Target, a polymerase beta nucleotidyltransferase domain-containing protein from Bacteria: MRALKRETILEEVKRIVLSYLQDIDATVYLFGSWARGRERATSDIDVAVAYSVPLPKGTLSRIRMALEESNIPYRVEVVDLTHSDEVFRQKVKQEGIIWKG
Starting binder, an antibody Fv with a heavy chain (H:) and a light chain (L:): VH: EVQLQESGPSLVKPSQTLSLTCSVTGDSISSYFWSWIRKFPGNKLEYMGYIAVTGSTFYHPSLKSRISITRDTSKNQYYLQLNSVTTEDTATYYCARLSSGYWGQGTSVTVSS VL: DIVLTQSPATLSVTPGDSVSLSCRASQSVYQYLHWYQQKSHESPRLLIKYASRLASGIPSRFSGSGSGTDFTLSINSVETEDFGMYFCQQNWELLYTFGGGTKLEIK

The predicted pose of the binder on its target:
Amino acid sequence: MRALKRETILEEVKRIVLSYLQDIDATVYLFGSWARGRERATSDIDVAVAYSVPLPKGTLSRIRMALEESNIPYRVEVVDLTHSDEVFRQKVKQEGIIWKG
Amino acid sequence: EVQLQESGPSLVKPSQTLSLTCSVTGDSISSYFWSWIRKFPGNKLEYMGYIAVTGSTFYHPSLKSRISITRDTSKNQYYLQLNSVTTEDTATYYCARLSSGYWGQGTSVTVSS
Amino acid sequence: DIVLTQSPATLSVTPGDSVSLSCRASQSVYQYLHWYQQKSHESPRLLIKYASRLASGIPSRFSGSGSGTDFTLSINSVETEDFGMYFCQQNWELLYTFGGGTKLEIK
């Protein structure tokens, strides 16, 4: 009965996230279980955003709200990678899938 | 090539509703933010608001009680509705995809008895 | 609201002159400041994005500089096609605002 494929779900998450970052100098990663292909039915989709110049005011909040309003059947966690600890940041950069460079 | 074109009435009476259409060609409106901007006599530009990829909207706080931005993705069009207009709403109205710097040619609207 | 104040209001020059146009923001907008050109009866044309990035198709005689609150648009060797209105615009906040404009006119 489930009609949506993994690829379709990730494409919609990517489309929504990147629409808020169009023409903004930021890097976006998919990481976590969905990046490794090991997601379960309850797994959050993990997205990280890294930037060297502050994002426009409220950007991450608007992305989170847009994902909550969408038809995506999973919780999507959007992580501010720039303000994460260095160990976590390096892990995401090494293991994540780049959605925007 | 992406093109935007405004259409609608050039004259609207006070207290009526101004309704404008932006027709978009060359790309799908479901993938971007789409804005309305107006230019008053005297060259002052005012951002009115947008409709986002998801259909969510943002409106200028001073217009929030009387503005509506909607879309029809099957027609590749989005719309401005401004209720209860006064002569202070006389302006040239533009639709735009600001992230890419694409603007329509503008449509002049006069609010007059 | 973030107020953008442009100066001078009018700048009269001869083709070949080099000019600088100023935009000052009432609070920091970081690099989120853009420049547009608008000629009579035309739509705004994006010139400079993010303070200093030349938009696609814009001649290299245009350049932008600044960050935070003080921004400059420079035109090196003005050409006859450059006369018109110039606006700055910020998108640091959701409520985007525009400057009042500088008119560049022939002397």

Residues were numbered sequentially along each chain. No binding was measured: structures and outcomes alike came from a structure prediction model.

The modelled site on the target combined a helical surface (Arg15, Ile16, Ser19, Tyr20, Arg62, Ala66 and Glu69) with two loops, Gln22 to Asp25 and Val53 to Lys57. In the starting binder, the heavy chain covered mostly the helical part. H:Phe33 packed against Ser19 and Tyr20, H:Val53 against Ser19, and H:Thr54 against Ile16, while H:Ser56 hydrogen-bonded to Glu69. The light chain covered the loops. L:Tyr32 and L:Trp92 lay against the Pro54 to Pro56 stretch, L:Glu93 paired with Lys57, and L:Lys49 and L:Arg53 faced Asp23 and Asp25. Each design below was compared with the running best at that point.

## Design 1: L:p.Leu94Glu

In silico, L:p.Leu94Glu should raise affinity for the target, and the design became the running best. Position 94 lies in CDR-L3, where the leucine had rested against target Arg62. The glutamate kept that contact and added a salt bridge to the same arginine. A negative charge probably suits a basic partner better than a purely greasy side chain does.

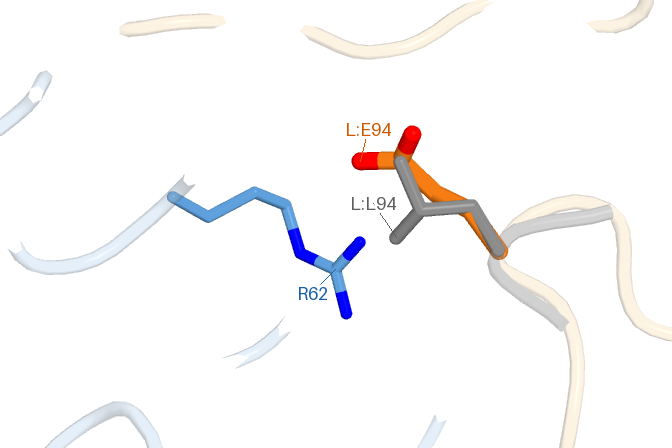
L:p.Leu94Glu beside target Arg62, with the old side chain in gray, the new one in orange and the target residue in blue. These views use one predicted model apiece and draw its polar contacts as dashes; the text counts only contacts that most of the models share.

## Design 2: L:p.Tyr32Gly + L:p.Trp92Tyr

With L:p.Tyr32Gly + L:p.Trp92Tyr installed, the binder was predicted to prove a far inferior binder, and the running best was retained. L:Tyr32 in CDR-L1 had packed on target Pro54, Leu55 and Pro56 and hydrogen-bonded to the backbone of Pro54. L:Trp92 in CDR-L3 had covered the same residues and Lys57, with a backbone-to-backbone hydrogen bond to Lys57. The model did not settle on a reliable placement for the variant, so no new contacts could be read. Glycine offers no side chain to cover the loop, which may have contributed, but the pair left the two effects unseparated.

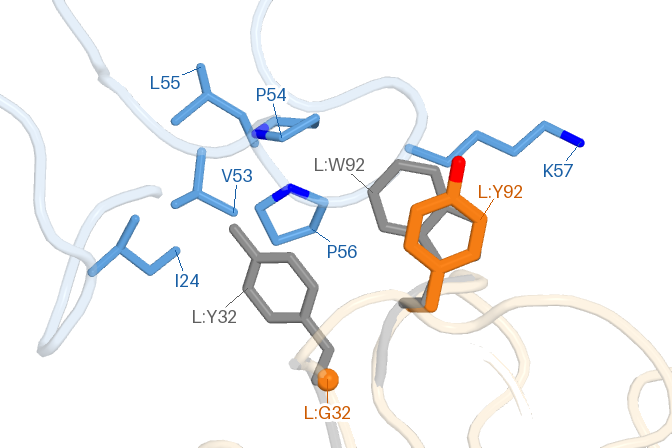
L:p.Tyr32Gly + L:p.Trp92Tyr laid onto the earlier design's pose, near target Pro54, Leu55, Pro56 and Lys57.

## Design 3: H:p.Phe33Tyr + L:p.Asn91Glu

The binder was altered by H:p.Phe33Tyr + L:p.Asn91Glu. Its grip on the target was thereby predicted to be greatly loosened, and the running best did not change. H:Phe33, in CDR-H1, had packed on target Ser19 and Tyr20; the tyrosine kept only Tyr20. In CDR-L3, residue 91 made no more than a marginal contact with Pro56 before and after. Elsewhere, H:Thr54 gained contact with Ala66. The tyrosine's added polar hydroxyl may have fitted poorly in a spot occupied by a plain aromatic ring, though this design did not isolate it.

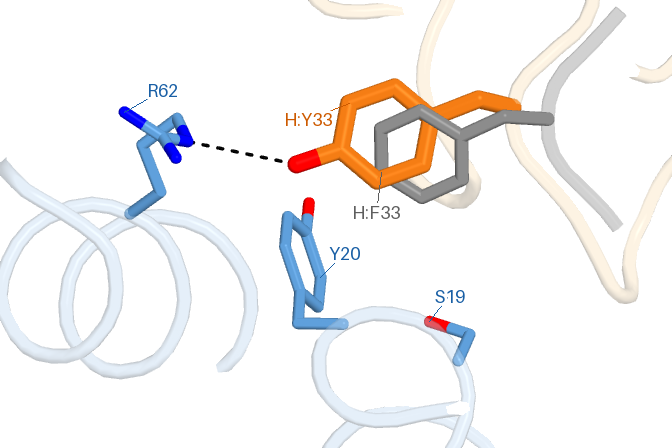
H:p.Phe33Tyr near target Ser19, Tyr20 and Arg62.

## Design 4: L:p.Tyr32Val + L:p.Trp92Phe

Relative to the running best, L:p.Tyr32Val + L:p.Trp92Phe was predicted to make the interaction with the target much weaker, so the design was not carried forward. These were again the two aromatic residues over the Pro54 to Pro56 loop. Valine has neither the ring of tyrosine nor a group able to hydrogen-bond to the Pro54 backbone, while phenylalanine keeps a ring but a smaller one than tryptophan's. The predicted pose was too uncertain to show what replaced the old contacts. The loss of tyrosine's ring and polar group together was a plausible cause, but the design could not apportion the blame.

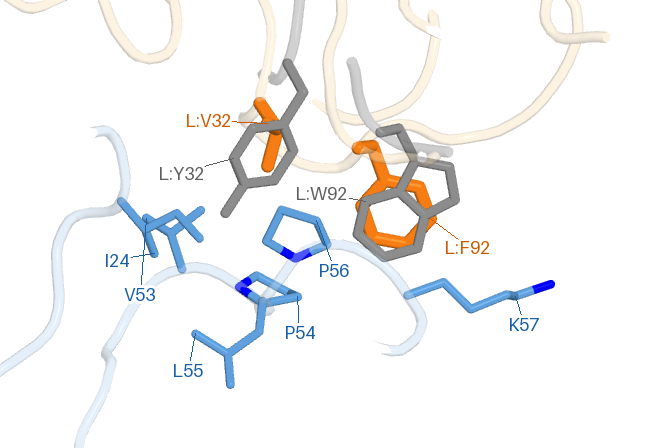
L:p.Tyr32Val + L:p.Trp92Phe near target Pro54, Leu55, Pro56 and Lys57.

## Design 5: H:p.Phe33Ile + L:p.Tyr32Gly

In silico, H:p.Phe33Ile + L:p.Tyr32Gly should greatly lower affinity for the target, and the running best stood. The two mutations struck separate parts of the interface: H:Phe33 had packed on target Ser19 and Tyr20, and L:Tyr32 had served the Pro54 to Pro56 loop through packing and a hydrogen bond. No dependable pose emerged for the variant. Isoleucine at least remained hydrophobic, whereas glycine removed the light-chain side chain altogether; that removal seemed the likelier source of harm, without being proved so.

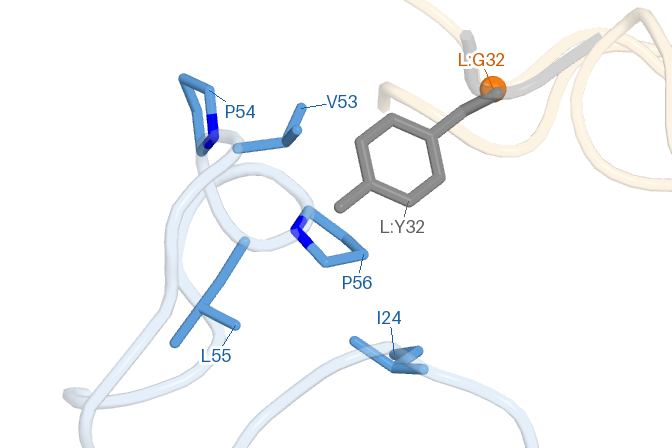
L:p.Tyr32Gly, from the design that also carried H:p.Phe33Ile, laid onto the earlier design's pose near target Pro54, Leu55 and Pro56.

## Design 6: H:p.Ser99Gly

With H:p.Ser99Gly installed, the binder was predicted to prove an inferior binder, and the running best was kept. H:Ser99 sits in CDR-H3 and had hydrogen-bonded to target Gln22. Glycine made only slight contact with Gln22 and Asp23. L:Tyr50 gained a hydrogen bond to the backbone of Ile24, evidently without making up the difference. The probable reason was that glycine left no side chain at this point of the interface.

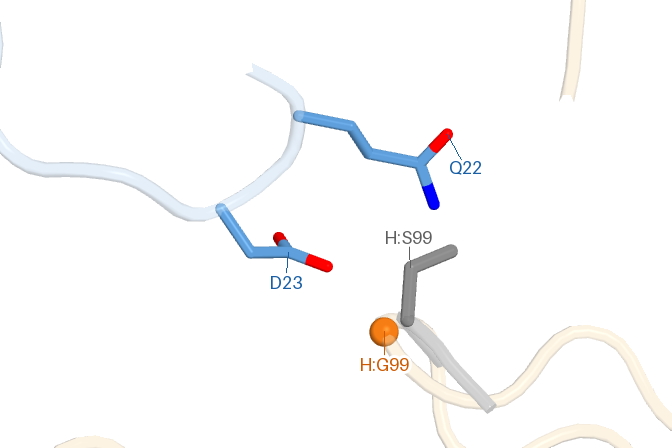
H:p.Ser99Gly beside target Gln22 and Asp23.

## Design 7: H:p.Ser99Asp + L:p.Tyr50His + L:p.Glu93Asp

The binder was altered by H:p.Ser99Asp + L:p.Tyr50His + L:p.Glu93Asp. Its grip on the target was thereby predicted to be tightened, and the design became the running best. In CDR-H3, aspartate gave up serine's hydrogen bond to target Gln22 and had only a weak contact with Asp23. In CDR-L2, histidine preserved both the packing on Asp23 and the hydrogen bond to its backbone. In CDR-L3, the shorter aspartate still formed the salt bridge to Lys57. These contacts did not explain the gain, and none of the three mutations could be credited alone. They did show that the serine's bond to Gln22 was dispensable in this combination.

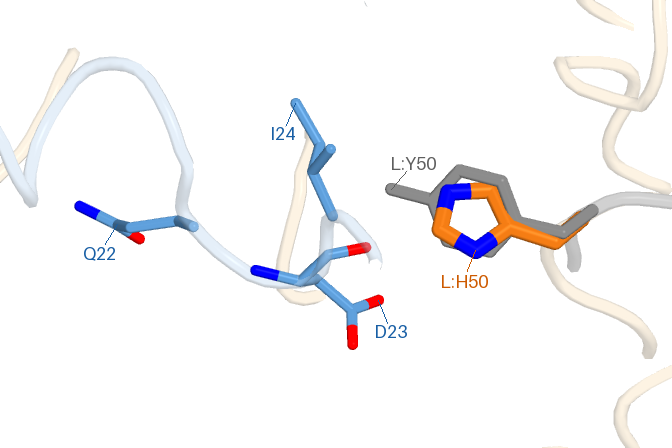
L:p.Tyr50His, from the triple mutant, near target Gln22, Asp23 and Ile24.

## Design 8: H:p.Thr54His + L:p.Arg53Tyr

Relative to the running best, H:p.Thr54His + L:p.Arg53Tyr was predicted to make the interaction with the target weaker, and it was set aside. H:Thr54, in CDR-H2, had packed on target Ile16. Histidine kept that contact, added packing on Ser70 and formed a hydrogen bond with Glu12. L:Arg53, in CDR-L2, had only a slight contact with Asp23 in the running best, and the tyrosine had no stable contact. Loss of a positive charge near the acidic Asp23 and Asp25 may have outweighed the heavy-chain gains, but the two mutations were not tested apart.

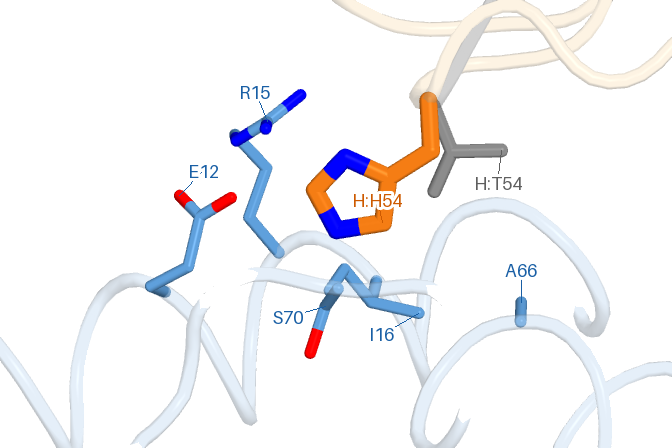
H:p.Thr54His near target Glu12, Ile16 and Ser70.

## Design 9: H:p.Thr54Val

In silico, H:p.Thr54Val should not appreciably alter affinity for the target, and the running best remained in place. The valine still packed on target Ile16 and also touched Ala66. Threonine and valine are close in size, and both can lie against hydrophobic neighbors, which probably explains the small effect. The extra contact with Ala66 brought no clear predicted benefit.

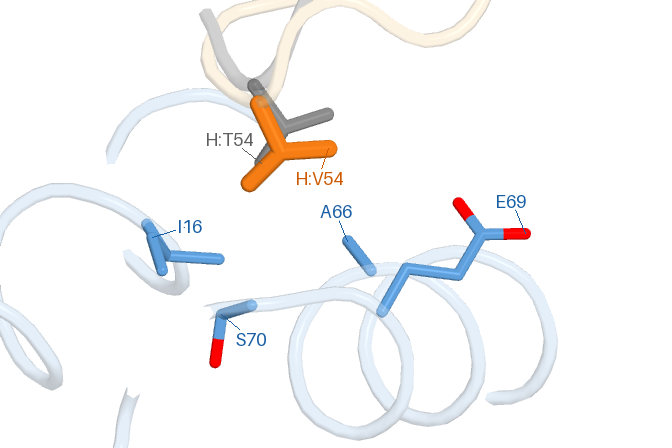
H:p.Thr54Val near target Ile16 and Ala66.

## Design 10: H:p.Phe33Tyr

With H:p.Phe33Tyr installed, the binder was predicted to prove a far inferior binder, and the running best stood. This mutation had appeared earlier with a partner; here it acted alone, and the large loss was therefore its own. Tyrosine kept its packing on target Tyr20 but lost the contact with Ser19. The two side chains differ by a single hydroxyl, so the likely trouble was an added polar group that this spot did not accommodate.

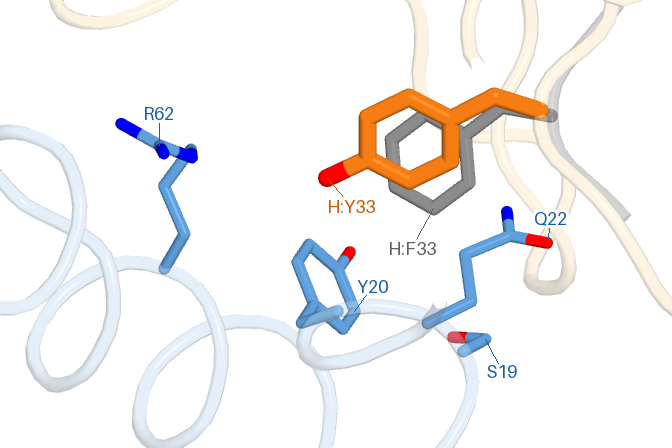
H:p.Phe33Tyr as a single mutation, near target Ser19, Tyr20 and Gln22.

## Design 11: H:p.Ser100Ile + L:p.Tyr30Trp + L:p.Asp93Gly

The binder was altered by H:p.Ser100Ile + L:p.Tyr30Trp + L:p.Asp93Gly. Its grip on the target was thereby predicted to be loosened, and the running best was unchanged. In CDR-H3, H:Ser100 had only brushed target Gln22, and isoleucine held no lasting contact. In CDR-L1, tryptophan kept the tyrosine's contact with Pro54 and reached Val53. In CDR-L3, glycine ended the salt bridge to Lys57. H:Phe33 and H:Asp99 gained contacts with Gln22, but packing was lost between H:Thr54 and Ile16, L:Tyr32 and Leu55, and L:His50 and Asp23. The missing acid opposite Lys57 was a reasonable suspect, though three mutations came together.

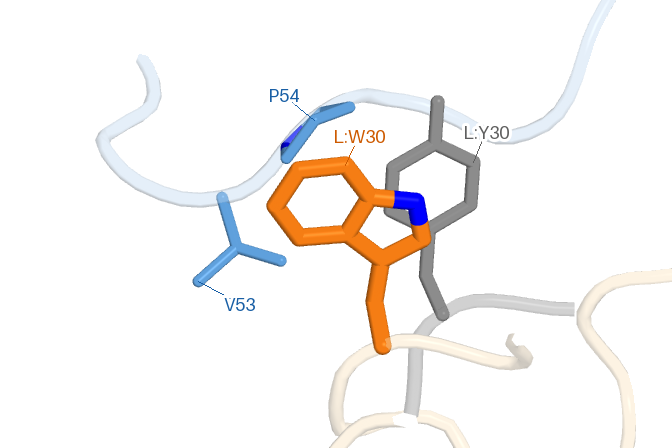
L:p.Tyr30Trp, from the triple mutant, near target Val53 and Pro54.

## Design 12: H:p.Ser56Thr + L:p.Tyr30Ile

Relative to the running best, H:p.Ser56Thr + L:p.Tyr30Ile was predicted to make the interaction with the target neither clearly stronger nor weaker, and the running best was kept. In CDR-H2, H:Ser56 had made faint contact with target Tyr20 and Glu69; threonine retained only the touch on Glu69. In CDR-L1, isoleucine replaced the tyrosine's packing on Pro54 with light contact to Val53 and Pro54. L:His50 also lost packing on Asp23, and L:Trp92 lost its packing on Pro54 and Leu55. So many losses would suggest a weaker binder, and the contacts did not explain why the prediction held level.

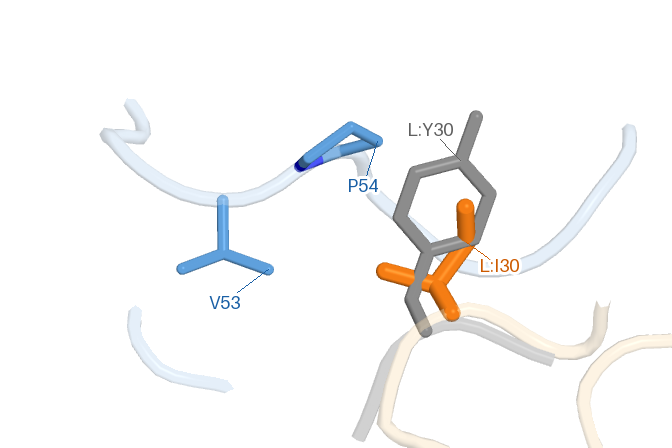
L:p.Tyr30Ile, from the double mutant, near target Val53 and Pro54.

## Design 13: H:p.Phe33Val + H:p.Ser56Lys

In silico, H:p.Phe33Val + H:p.Ser56Lys should lower affinity for the target, and the design was not adopted. Valine at position 33 gave up the phenylalanine's packing on target Ser19 and Tyr20 for slight contact with Ser19 and Gln22. At position 56, lysine formed a new salt bridge with Glu69. The small valine probably filled too little of the space left by the aromatic ring, and the new charge pair did not rescue the design. The separate contributions remained unknown.

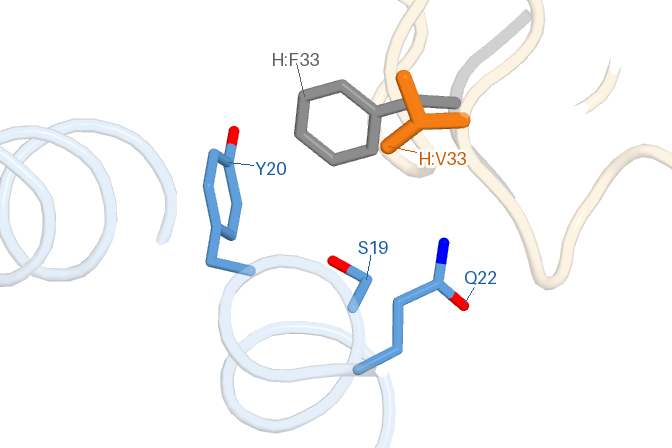
H:p.Phe33Val, from the double mutant, near target Ser19, Tyr20 and Gln22.

## Design 14: H:p.Tyr50His + L:p.Asn91Gln

With H:p.Tyr50His + L:p.Asn91Gln installed, the binder was predicted to prove a superior binder, and the design became the running best. Neither position did much at the interface directly. H:Tyr50, in CDR-H2, had grazed target Arg62, and histidine made no lasting contact. L:Asn91, in CDR-L3, had only a marginal contact with Pro56, as did glutamine. Elsewhere, H:Asp99 now packed on Gln22 and L:Lys49 on Asp23. Those gains may have helped, but the contacts did not show how the mutations produced them, or which mutation mattered.

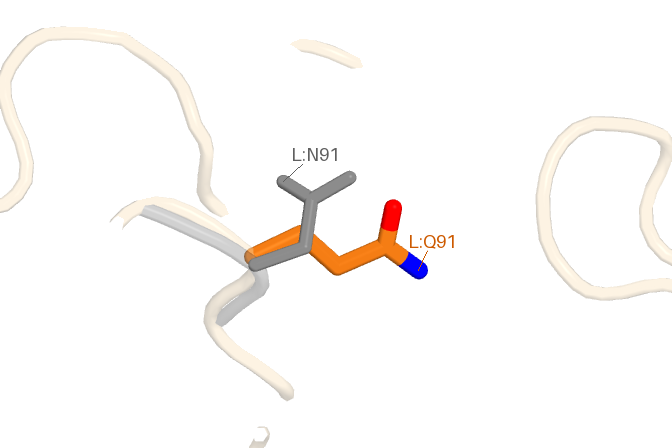
L:p.Asn91Gln, from the double mutant, with no target residue close enough to be drawn.

## Design 15: H:p.Phe33Tyr + L:p.Tyr30His + L:p.Tyr32Asn

The binder was altered by H:p.Phe33Tyr + L:p.Tyr30His + L:p.Tyr32Asn. Its grip on the target was thereby predicted to be greatly loosened, and the running best stayed as it was. L:Tyr30 had packed on target Pro54, while L:Tyr32 had packed on Ile24, Leu55 and Pro56 and hydrogen-bonded to the Pro54 backbone. The model gave no trustworthy pose for the variant. H:p.Phe33Tyr had already been costly alone, so it could account for much of the loss. Asparagine, polar and without a ring, may have added to it.

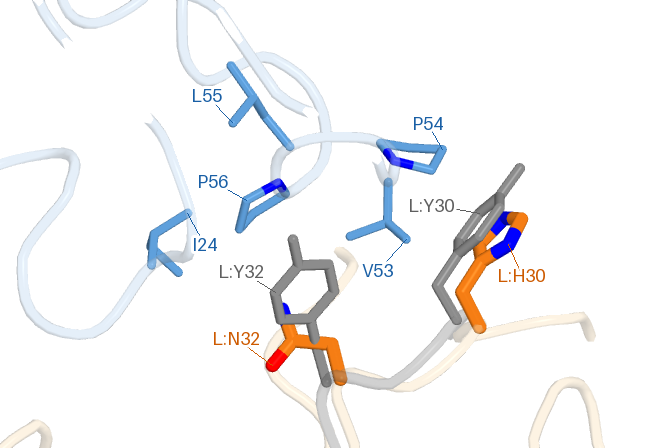
L:p.Tyr30His + L:p.Tyr32Asn, from the triple mutant, laid onto the earlier design's pose near target Val53, Pro54, Leu55 and Pro56.

## Design 16: L:p.Trp92Tyr

Relative to the running best, L:p.Trp92Tyr was predicted to make the interaction with the target neither clearly stronger nor weaker, and it did not displace the running best. The smaller tyrosine gave up packing on target Pro54 and Leu55. It held on to Pro56 and Lys57, along with the backbone-to-backbone hydrogen bond to Lys57. Keeping an aromatic ring there was probably enough to preserve the essential contact.

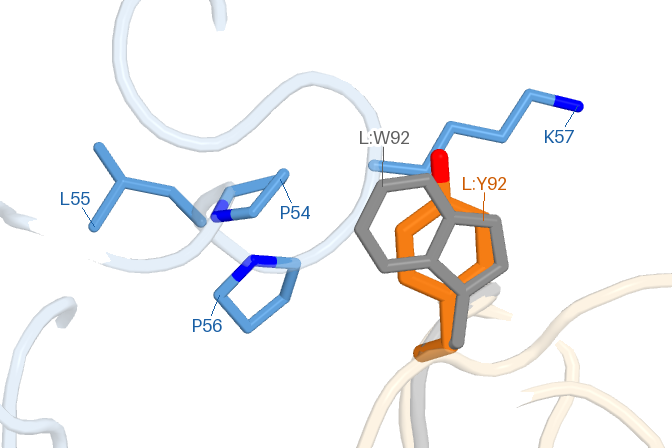
L:p.Trp92Tyr near target Pro54, Leu55, Pro56 and Lys57.

## Design 17: H:p.Phe33Ile

In silico, H:p.Phe33Ile should not appreciably alter affinity for the target, and the running best was retained. Isoleucine still packed on target Tyr20 but lost Ser19, while H:Thr54 gained contact with Ala66. Tyrosine had lost the same Ser19 contact at far greater predicted cost, so that contact alone did not decide the matter. A bulky side chain without a polar group seemed to be what the position required.

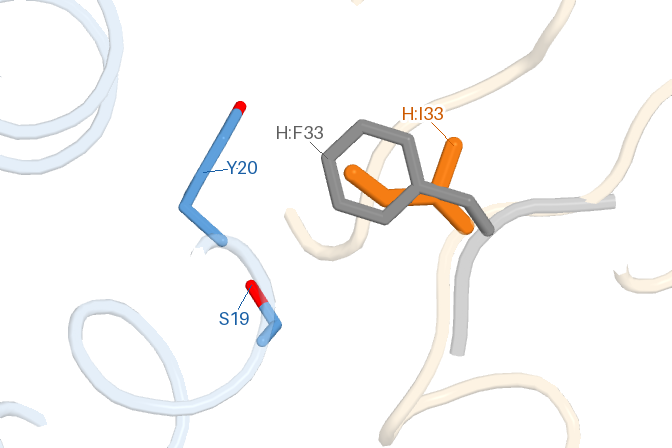
H:p.Phe33Ile near target Ser19 and Tyr20.

## Final binder

The overall best was Design 14, predicted to be far better than the starting binder. It carried H:p.Tyr50His + H:p.Ser99Asp + L:p.Tyr50His + L:p.Asn91Gln + L:p.Glu93Asp + L:p.Leu94Glu.

Final binder, heavy and light chains: VH: EVQLQESGPSLVKPSQTLSLTCSVTGDSISSYFWSWIRKFPGNKLEYMGHIAVTGSTFYHPSLKSRISITRDTSKNQYYLQLNSVTTEDTATYYCARLDSGYWGQGTSVTVSS VL: DIVLTQSPATLSVTPGDSVSLSCRASQSVYQYLHWYQQKSHESPRLLIKHASRLASGIPSRFSGSGSGTDFTLSINSVETEDFGMYFCQQQWDELYTFGGGTKLEIK

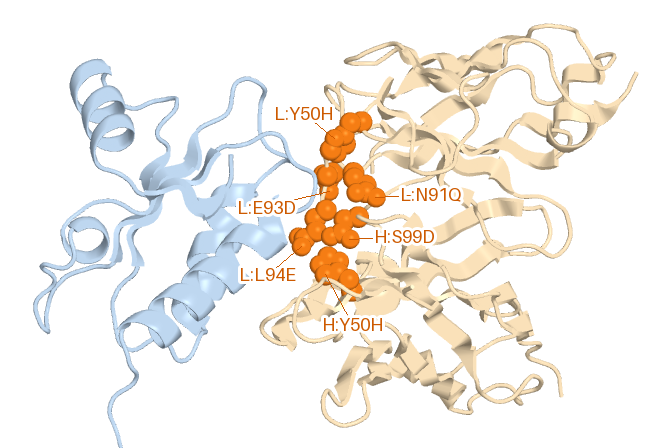
The whole final complex, with the target in pale blue, the binder in pale orange and the side chains that differ from the start as orange spheres.

## What this target favored in a binder

The predictions favored a hydrophobic, fairly bulky side chain at H:33, against target Ser19 and Tyr20. Phenylalanine and isoleucine served about equally, and tyrosine was sharply disfavored even alone. Valine appeared only in a weaker double mutant, so its own effect was unresolved. At H:54, threonine and valine were interchangeable beside Ile16.

On the light chain, tyrosine at L:32 appeared central to the Pro54 to Pro56 loop. Every design that replaced it, with glycine, valine or asparagine, was predicted to be far worse. Each also carried another mutation, but L:p.Trp92Tyr and H:p.Phe33Ile, the partners of glycine, proved nearly neutral when later tested alone. This pointed to L:32 as the likelier weak point. At L:92, an aromatic residue was favored, and tyrosine could stand in for tryptophan.

Charge mattered at the edges. Glutamate at L:94 suited Arg62, the clearest single gain. An acid at L:93 paired with Lys57, and its removal accompanied a weaker prediction. The basic L:Lys49 and L:Arg53 faced Asp23 and Asp25, so keeping positive charge there was prudent, though only L:53 was tested, and never alone.

At H:99, the predictions disfavored glycine, while aspartate was accepted within a better combination. The benefits of the H:50, L:50 and L:91 mutations came only in combinations and remained unassigned. Overall, the predictions favored keeping the hydrophobic and aromatic core, matching charges around it, and avoiding a hydroxyl at H:33 or the loss of the tyrosine at L:32.